# Editing a nanobody against a Fido domain protein

The target is a Fido domain-containing protein from Pseudomonadota.

Target sequence: MSIQFVEAHEVIRFHDWILENAKGLTGIADTGRIEAMIMRVQNLYHYENITDVFELAAAYFLAIARGHCFADANKRTALITTAIFLDRNGFQLPESMTLVDQTVSVAAGKYSREDLASYLKQIVTLK

The binder is a nanobody, a single antibody domain of 113 residues, numbered here sequentially rather than by an antibody scheme.

Starting sequence: DVQLVESGGGLVQPGGSLRLSCAASESISGFWLMAWYRQGPGEQRELVAVIIIGDLTNYADSVKGRFTISRDNAKNMVYLLMSNLRPEDTAVYYCNRYYRDPWGQGTQVTVSS

In silico complex, binder last:
């Protein structure tokens, strides 16, 4: 089964929805930086042979949460992008304000991609 | 697959109100994004309202201020409250996660004098 990716224009859409509601800092999304960031996730699959859906989900999360391409909405954008990616690939990430608390730890660099992938794998349900 | 059943459509006059309902076959508490879409005759399906984690909502410009999306996780329901309806709101309305096959049958809303 082929991997169903989340594209840069979708990530930007999620971010813009979150920003409009959150009244956070006005961040102008640099479309080119976001496109490059999201393409690097797809390059893990195409050129580095990373085919595990949880490794790719973790890559989306880390790229968005740590990439600083968005001002205030980075963490929530990372969460929703990761959840949509997993859903498209057959896994339901549980609704989790608890994950909101954990995103601070991930953004602070406490988790490797592999650690996050393992965590995501432990908490999803198959669909 | 999750089964989604839309209801509450009907014929209303301009300026009227309707409340659409979406019943899910499974718990929606794990759905990070639920949305209402609409499709007019000969048109592509378009997203009109979205509710995401933290109960954040967003709306298409054409319905902002007139439509309200909400959800009730305990009842597995998503709602669209439509007020001040206009003829251009005439469409089949669908409830779904973010663009995820399959789609329900939808519910017809017709705004006509």
């Amino acid at each position: 089964m082929s991997i169903q990716f989340v594209e840069a224009h979708e990530v930007i859409r999620f971010h813009d929805w979150i920003l409009e509601n959150a009244k956070g800092l006005t961040g102008i999304a640099d479309t080119g930086r976001i496109e490059a960031m999201i393409m690097r996730v797809q390059n893990l699959y195409h050129y580095e042979n990373i085919t595990d859906v949880f490794e790719l989900a973790a890559a989306y999360f880390l790229a968005i949460a740590r990439g600083h391409c968005f001002a205030d909405a980075n963490k929530r954008t990372a969460l929703i992008t990761t959840a949509i990616f997993l859903d498209r690939n057959g896994f339901q990430l549980p609704e989790s304000m608890t994950l909101v608390d954990q995103t601070v730890s991930v953004a602070a660099g406490k988790y490797s991609r592999e650690d996050l992938a393992s965590y995501l794998k432990q908490i999803v349900t198959l669909k | 697959d999750v089964q989604l059943v839309e209801s509450g459509g009907g014929l209303v006059q301009p300026g009227g109100s309707l409340r659409l309902s979406c019943a899910a076959s499974e718990s929606i508490s794990g759905f990070w994004l639920m949305a209402w879409y609409r499709q007019g005759p000969g048109e592509q399906r378009e997203l009109v309202a979205v509710i995401i984690i933290g109960d954040l909502t967003n709306y298409a410009d054409s319905v902002k201020g007139r439509f309200t999306i909400s959800r009730d996780n305990a009842k597995n329901m998503v709602y669209l409250l439509m007020s001040n309806l206009r003829p251009e709101d005439t469409a089949v309305y669908y409830c779904n996660r973010y663009y995820r096959d399959p789609w329900g049958q939808g519910t017809q809303v017709t705004v006509s004098s």

The site on the target is mostly helical. It combines the nonpolar F14, W17, I18, L79, I80, A83 and I84 with the charged E10, R13, R76 and D87, and is bordered by loops carrying E20, N21 and Q92 through E95.

All structures and binding effects here are computed, so however plausible they seem, none has been measured. Each candidate carries several binder edits and is compared with the working design, the best so far, which is initially the starting sequence.

## G30T, G54T and R97L

Binder G30, in CDR1, grazes target Q92, L93 and E95, while G54, in CDR2, brushes target M97. In CDR3, R97 forms a salt bridge with target D87.

The candidate is predicted to bind far worse and is dropped. It has no reliable modelled placement. Leucine cannot pair with aspartate, so the missing bridge is one plausible cause.

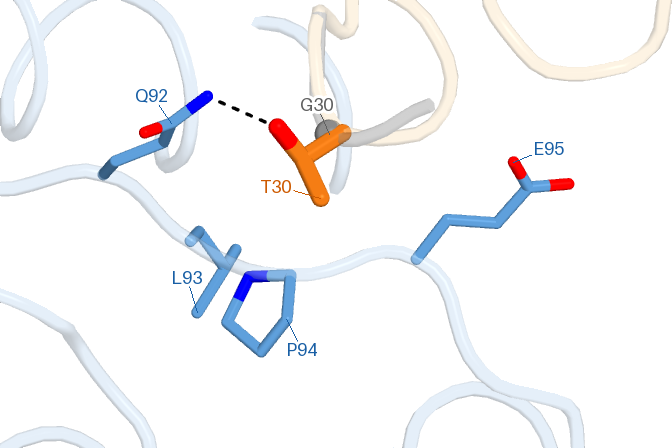
G30T beside target Q92 through E95, with the old side chain gray, the new one orange and target residues blue. In every panel, a dashed line is a polar contact in that particular model; the text goes by what most predictions agree on, which may be fewer bonds.

## L56G, R97S and Y98R

In CDR2, L56 rests against target I18 and N21. R97 pairs with target D87, and its neighbor Y98 lies across target E10, F14, W17 and I84 while hydrogen bonding to R13.

Predicted affinity falls sharply, leaving no trustworthy pose and the working design unchanged. The edits remove nonpolar surface and may bring a positive charge near target R13, either of which could hurt.

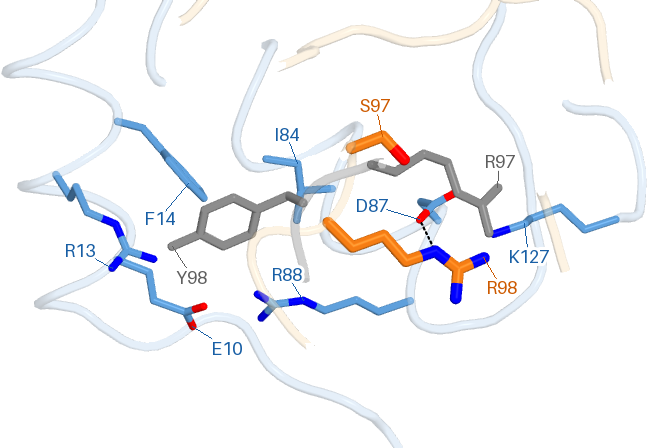
Y98R and R97S with target E10, R13, F14 and D87.

## S29K, G30Q, W32Y and R97N

Binder S29 and G30 only skim the target loop around E95. W32 sits among target L79, I80, A83, L93, P94, E95 and L99, hydrogen bonding to the L93 backbone. R97 bridges to target D87.

This candidate is predicted to bind worse and is set aside. Q30 gains a backbone hydrogen bond with target Q92, and Y32 keeps the bond to L93, but the smaller ring loses target L79, I80 and L99. N97 hardly reaches target D87. Lost packing and charge pairing probably outweigh the gains.

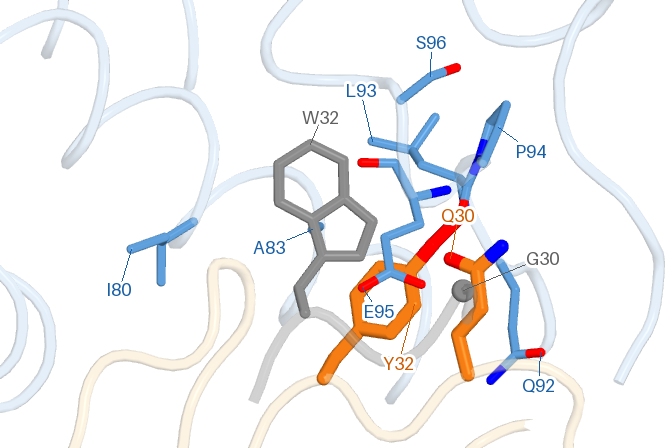
W32Y and G30Q near target I80, A83, Q92 and L93.

## F31D, L33E and Y98F

In CDR1, F31 leans on target Q92, and L33 covers target F14, W17 and I80. Y98 hydrogen bonds to target R13.

Predicted binding is much weaker, with no dependable pose, and the edits are discarded. Burying glutamate against nonpolar residues is likely costly, and phenylalanine lacks tyrosine's hydrogen-bonding hydroxyl.

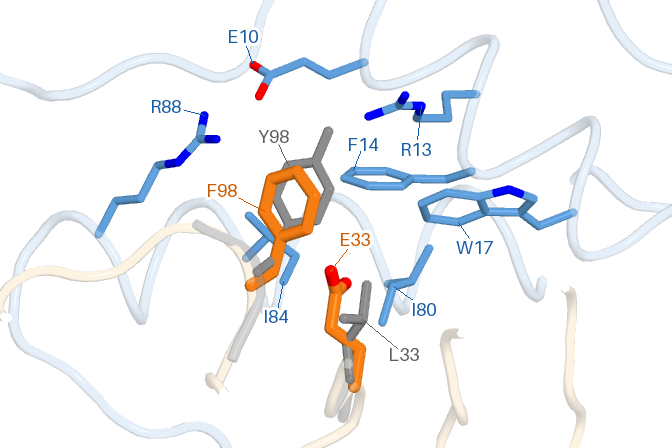
Y98F and L33E, overlaid on the working design's pose, with target R13, F14 and W17.

## G30L, V50S and R100K

G30 lies lightly against the target loop at Q92, and V50, in CDR2, touches target W17. Binder R100, in CDR3, holds target D87 through a salt bridge and a hydrogen bond to its backbone.

The working design stays, as this candidate is predicted to bind far worse. Its placement is uncertain. Serine offers a tryptophan little nonpolar surface, and lysine may not reproduce arginine's bonding geometry.

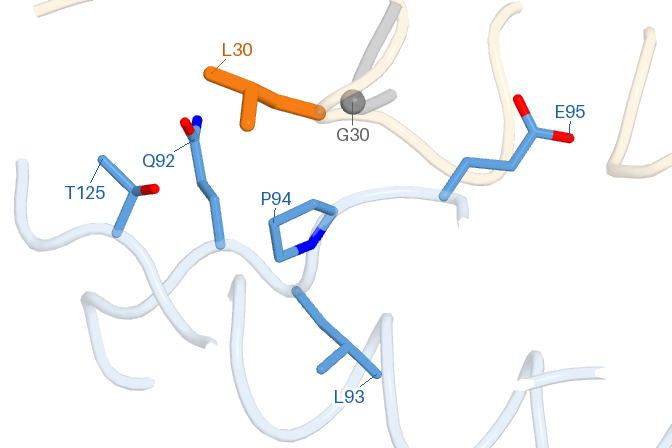
G30L beside target Q92, L93, P94 and E95.

## G30D, F31L, L33A and T57S

G30 and F31 border target Q92, while L33 meets target F14, W17 and I80. The backbone of binder T57, in CDR2, hydrogen bonds with target N21.

A steep fall in predicted affinity rules these edits out as a set. No convincing complex emerges, but alanine could leave a gap over the nonpolar patch, and D30 might repel target E95.

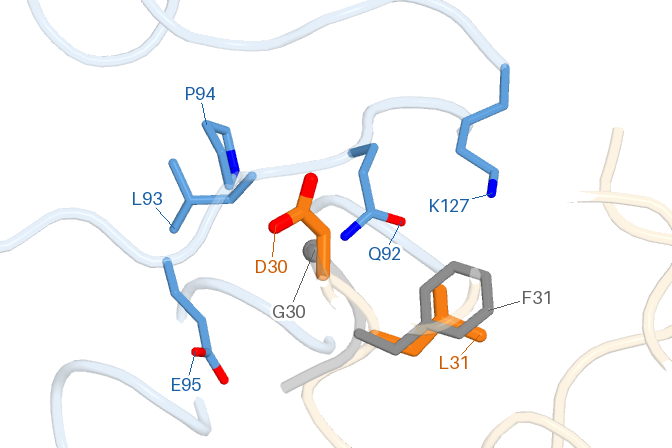
G30D and F31L near target Q92, E95 and K127.

## I52L, N58D and R100S

In CDR2, I52 contacts target I18, and N58 lies against target W17 while hydrogen bonding to E20. Binder R100 pairs with target D87.

The candidate is predicted to bind much worse, cannot be placed reliably and is not kept. Charge may be responsible, since D58 would face an acidic neighbor and serine cannot form a salt bridge.

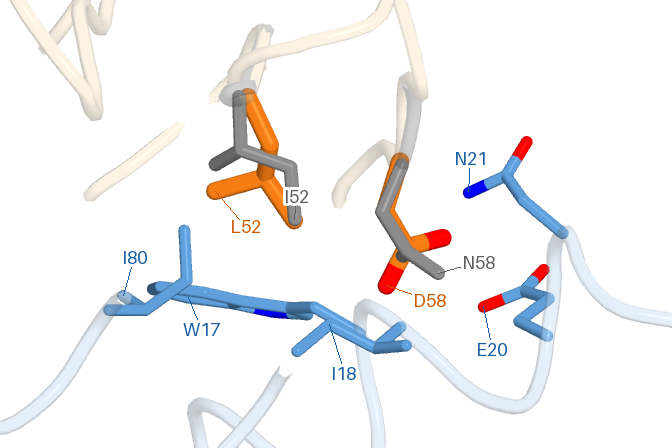
I52L and N58D with target W17, I18 and E20.

## S29G, F31L, I53G and L56N

S29 grazes target E95, and F31 rests on target Q92. In CDR2, I53 brushes target M97 and V100, while L56 meets target I18 and N21.

Predicted affinity rises, and this becomes the working design with all four edits. N56 still touches target I18 and now hydrogen bonds to its backbone and to R76. Binder I52 gains target F14, while G29, L31 and G53 make only faint contact. Some interactions go, including binder E26's salt bridge to target K127. The new hydrogen bonds may drive the gain, though no edit is tested alone.

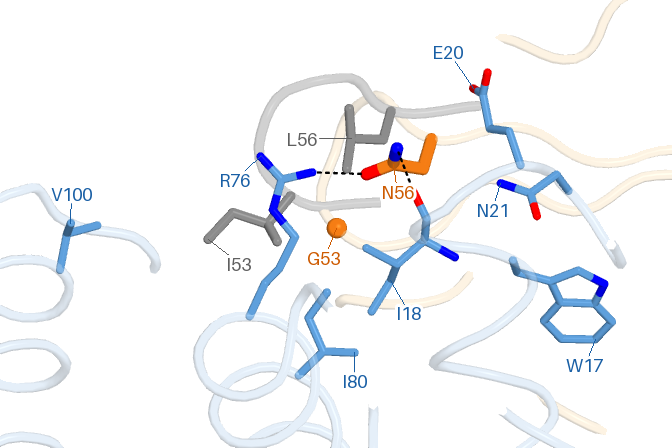
L56N and I53G among target I18, N21, R76 and I80.

## L31T, W32I, V50F and N56W

L31 skims target D87 and Q92. W32 covers target L79, I80 and A83 and bonds to the L93 backbone. V50 meets target W17, and N56 bonds to target I18 and R76.

This combination is predicted to bind far worse and is abandoned without a credible pose. Isoleucine has neither tryptophan's broad ring nor its hydrogen-bond donor, and the new CDR2 aromatics may crowd the interface.

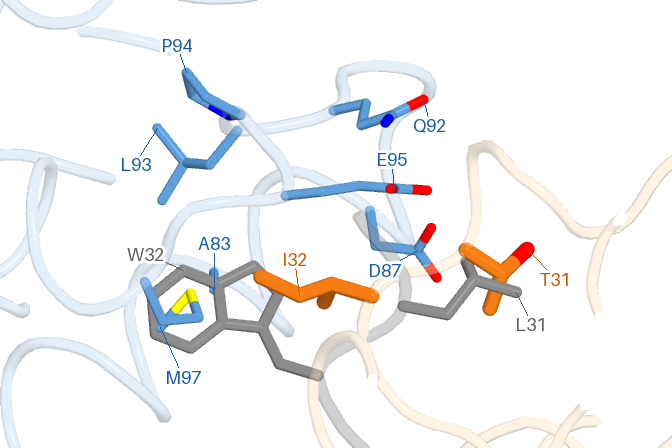
W32I and L31T near target A83, D87, Q92 and L93.

## G29L, G30Y and N56R

G29 makes glancing contact with target E95, as G30 does with target Q92 and L93. N56 hydrogen bonds to target R76 and the I18 backbone.

The candidate is predicted to bind better, so all three edits enter the working design. L29 sits against target P94, and its backbone hydrogen bonds with that of E95. Y30 covers target D87 and Q92, and binder E26 now bonds to Q92 too. R56 keeps the bond to target I18 and reaches E20, but comes close to the like-charged R76. Fuller CDR1 contact plausibly offsets any repulsion.

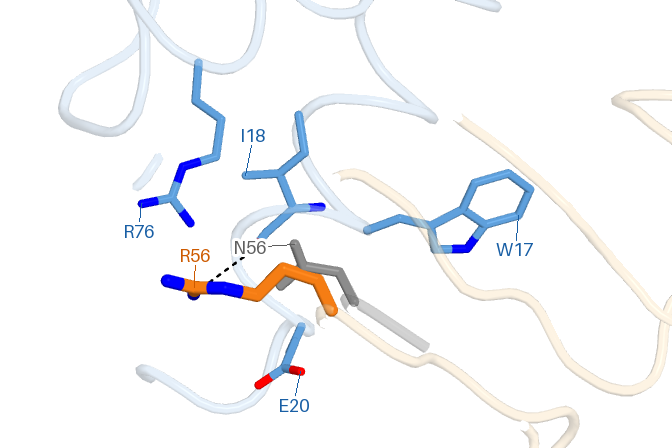
N56R with target W17, I18, E20 and R76.

## L29I, Y30I and L33E

L29 engages target P94 and E95, and Y30 covers target D87 and Q92. L33 now lies on target F14, W17 and I84.

Predicted affinity drops steeply, and the working design stands. With no reliable pose, the cause is a guess, but glutamate on the nonpolar patch is again a suspect.

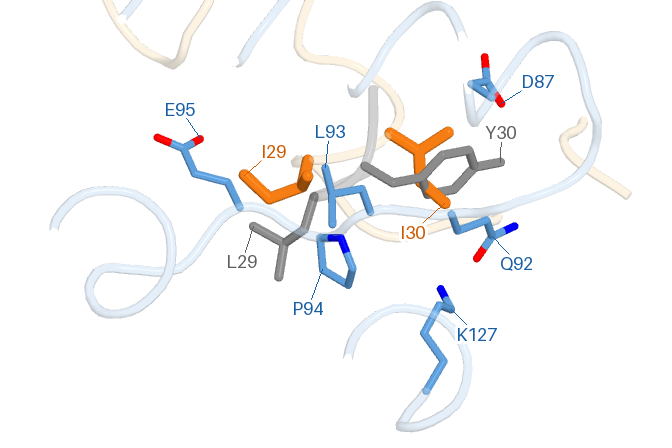
Y30I and L29I, overlaid on the working design's pose, beside target D87, Q92 and P94.

## Y30F, V50P, R56Y and Y99F

Y30 contacts target D87 and Q92, V50 touches target W17, and R56 bonds to the backbone of target I18. Binder Y99, in CDR3, just brushes target R13.

Much weaker binding is predicted, and the candidate, whose position is unresolved, is passed over. Proline removes a backbone hydrogen-bond donor and could distort the strand supporting CDR2.

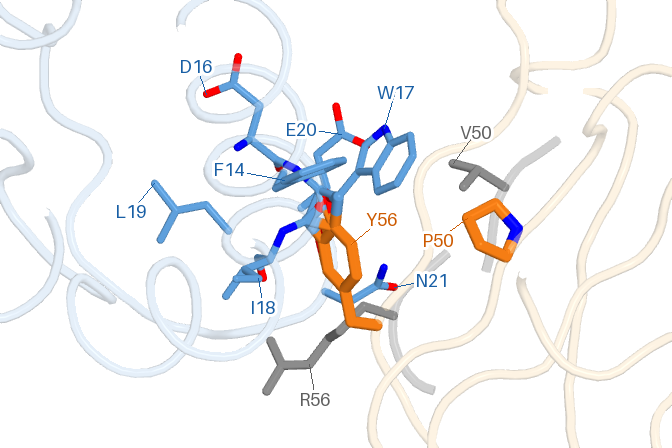
R56Y and V50P near target W17, I18 and E20.

## Y30R, I52L, R56L and Y98N

Y30 rests on target D87 and Q92. I52 nestles among target F14, W17, I18 and I80, and R56 meets I18 and E20. Y98 spans target E10, R13, F14 and W17.

These edits are predicted to make binding far worse and are not retained. No dependable complex results. Asparagine would cover much less helix than tyrosine, and leucine's different branching may fit poorly at position 52.

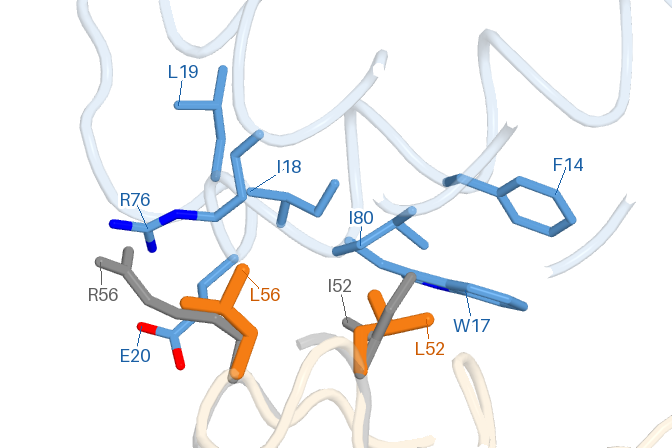
R56L and I52L, overlaid on the working design's pose, with target F14, W17, I18 and E20.

## L33Y, V50I, G53Y and Y98W

L33 touches target F14, W17 and I84, V50 shares W17, and G53 grazes target I80. Y98 lies along target E10, F14 and W17 and bonds to R13.

Predicted affinity falls a long way, so the working design remains. I50 keeps target W17, and Y53 makes broad contact from target R76 to V100. However, Y33 and W98 both lose target W17, W98 loses the hydrogen bond to R13, and binder I52 loses target F14. The added bulk seems to gain peripheral contact at the expense of the central fit.

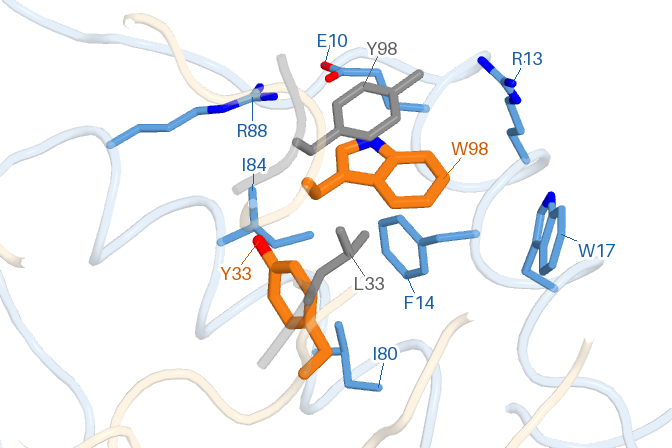
Y98W and L33Y among target R13, F14, W17 and I84.

## Y30L, I52F, G53W and R97H

Y30 and R97 both contact target D87, the latter through a salt bridge. I52 fits among target F14, W17, I18 and I80, with G53 skimming I80.

The candidate is predicted to bind far worse and is rejected, with no secure placement. Adjacent large rings may overfill the space, and histidine, mostly neutral, is a poor partner for a salt bridge.

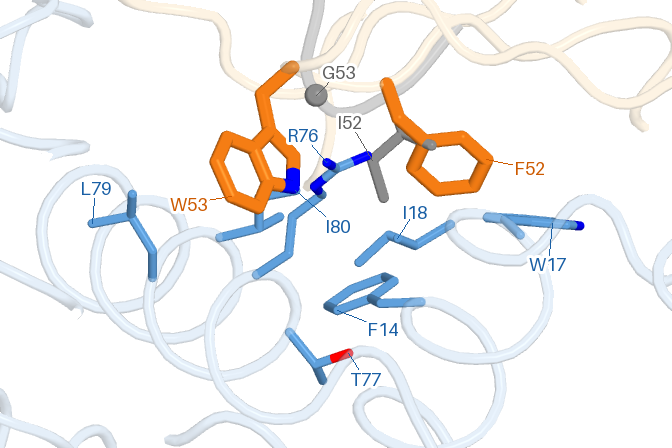
I52F and G53W, overlaid on the working design's pose, near target F14, I18 and I80.

## V50G, G54L and R56N

V50 contacts target W17, G54 has no consistent partner, and R56 lies against target I18 and E20.

Predicted binding weakens greatly, the pose is uncertain, and nothing is carried forward. Asparagine at position 56 served in an earlier working design, so suspicion falls more on emptying position 50 or restricting the loop at 54.

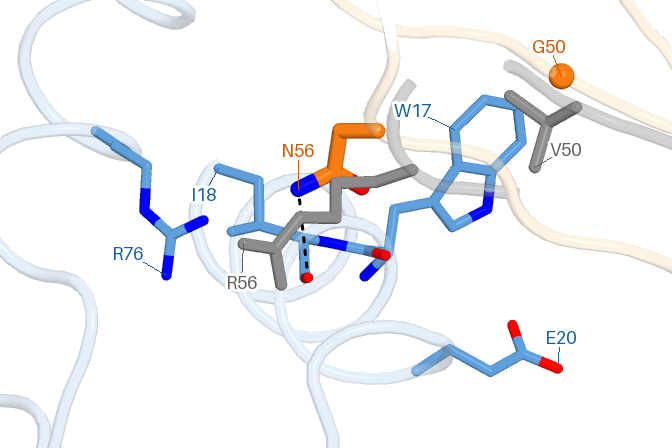
R56N and V50G with target W17, I18, E20 and R76.

## Y30I, G53L and R56V

Y30 covers target D87 and Q92, G53 grazes target I80, and R56 hydrogen bonds to the backbone of target I18.

This candidate is predicted to bind worse and does not replace the working design. I30 contacts target Q92 and P94 but not D87, and L53 reaches target R76. V56 loses the hydrogen bond and only skims its neighbors, while binder I52 leaves target F14. These losses probably outweigh removing the charge near target R76.

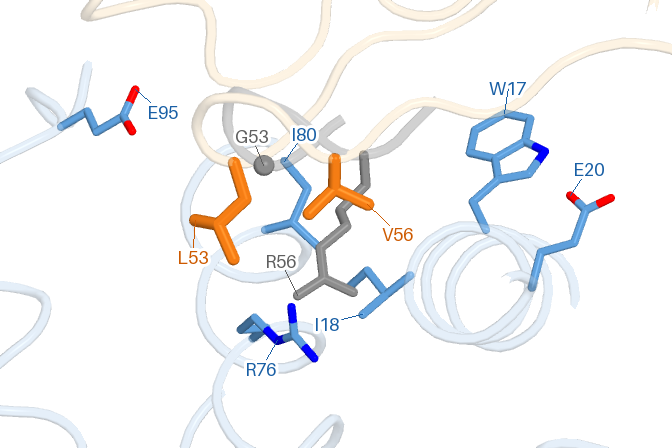
R56V and G53L near target I18, R76 and I80.

## L29Y, Y30I, L33Y and G53I

L29 meets target P94 and E95, Y30 meets D87 and Q92, and L33 meets F14, W17 and I84. G53 lies lightly on target I80.

A large fall in predicted affinity leaves the working design in place. There is no reliable pose to explain it, although tyrosine at position 33 may again disturb packing around target W17.

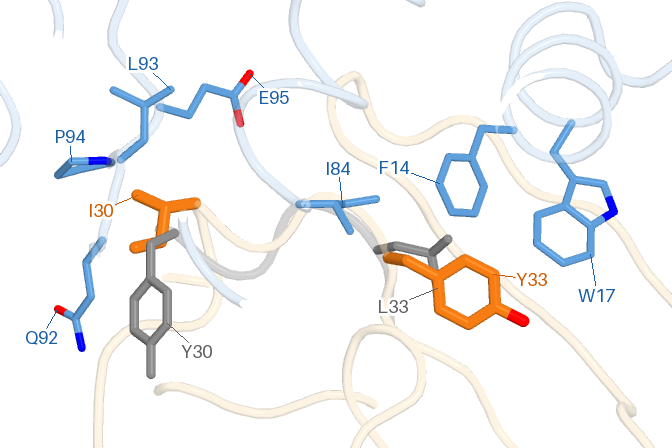
Y30I and L33Y, overlaid on the working design's pose, with target F14, W17, I84 and Q92.

## The resulting design and what the target wants

The best design overall carries S29L, G30Y, F31L, I53G and L56R relative to the start. It is predicted to bind far better than the starting nanobody, and its interface is modelled with confidence.

Final sequence: DVQLVESGGGLVQPGGSLRLSCAASESILYLWLMAWYRQGPGEQRELVAVIIGGDRTNYADSVKGRFTISRDNAKNMVYLLMSNLRPEDTAVYYCNRYYRDPWGQGTQVTVSS

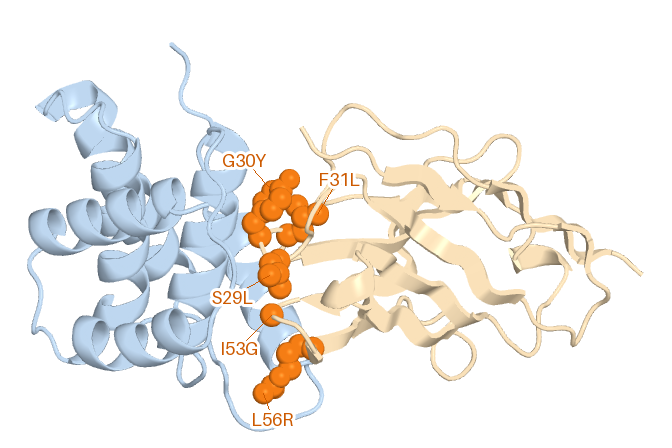
The whole final complex, with the target pale blue, the binder pale orange and side chains that differ from the start as orange spheres.

Because edits always came in groups, these preferences are inferences. The predictions favor moderately sized nonpolar side chains over target F14, W17 and I18, supplied by binder L33, V50, I52 and framework L47. They also favor two aromatics that both pack and hydrogen bond: binder W32, between target L79, I80, A83 and the L93 backbone, and binder Y98, beside target R13.

Around that core, the predictions favor arginines at binder 97 and 100 to pair with target D87, and L29 and Y30 to cover the target surface from D87 to E95. Binder 56 does best with a side chain able to hydrogen bond to the backbone of target I18, such as arginine or asparagine, alongside glycine at 53.

The changes to avoid, by these predictions, are putting charge on the nonpolar patch, shrinking its partners, crowding it with large rings and giving up the salt bridges to target D87.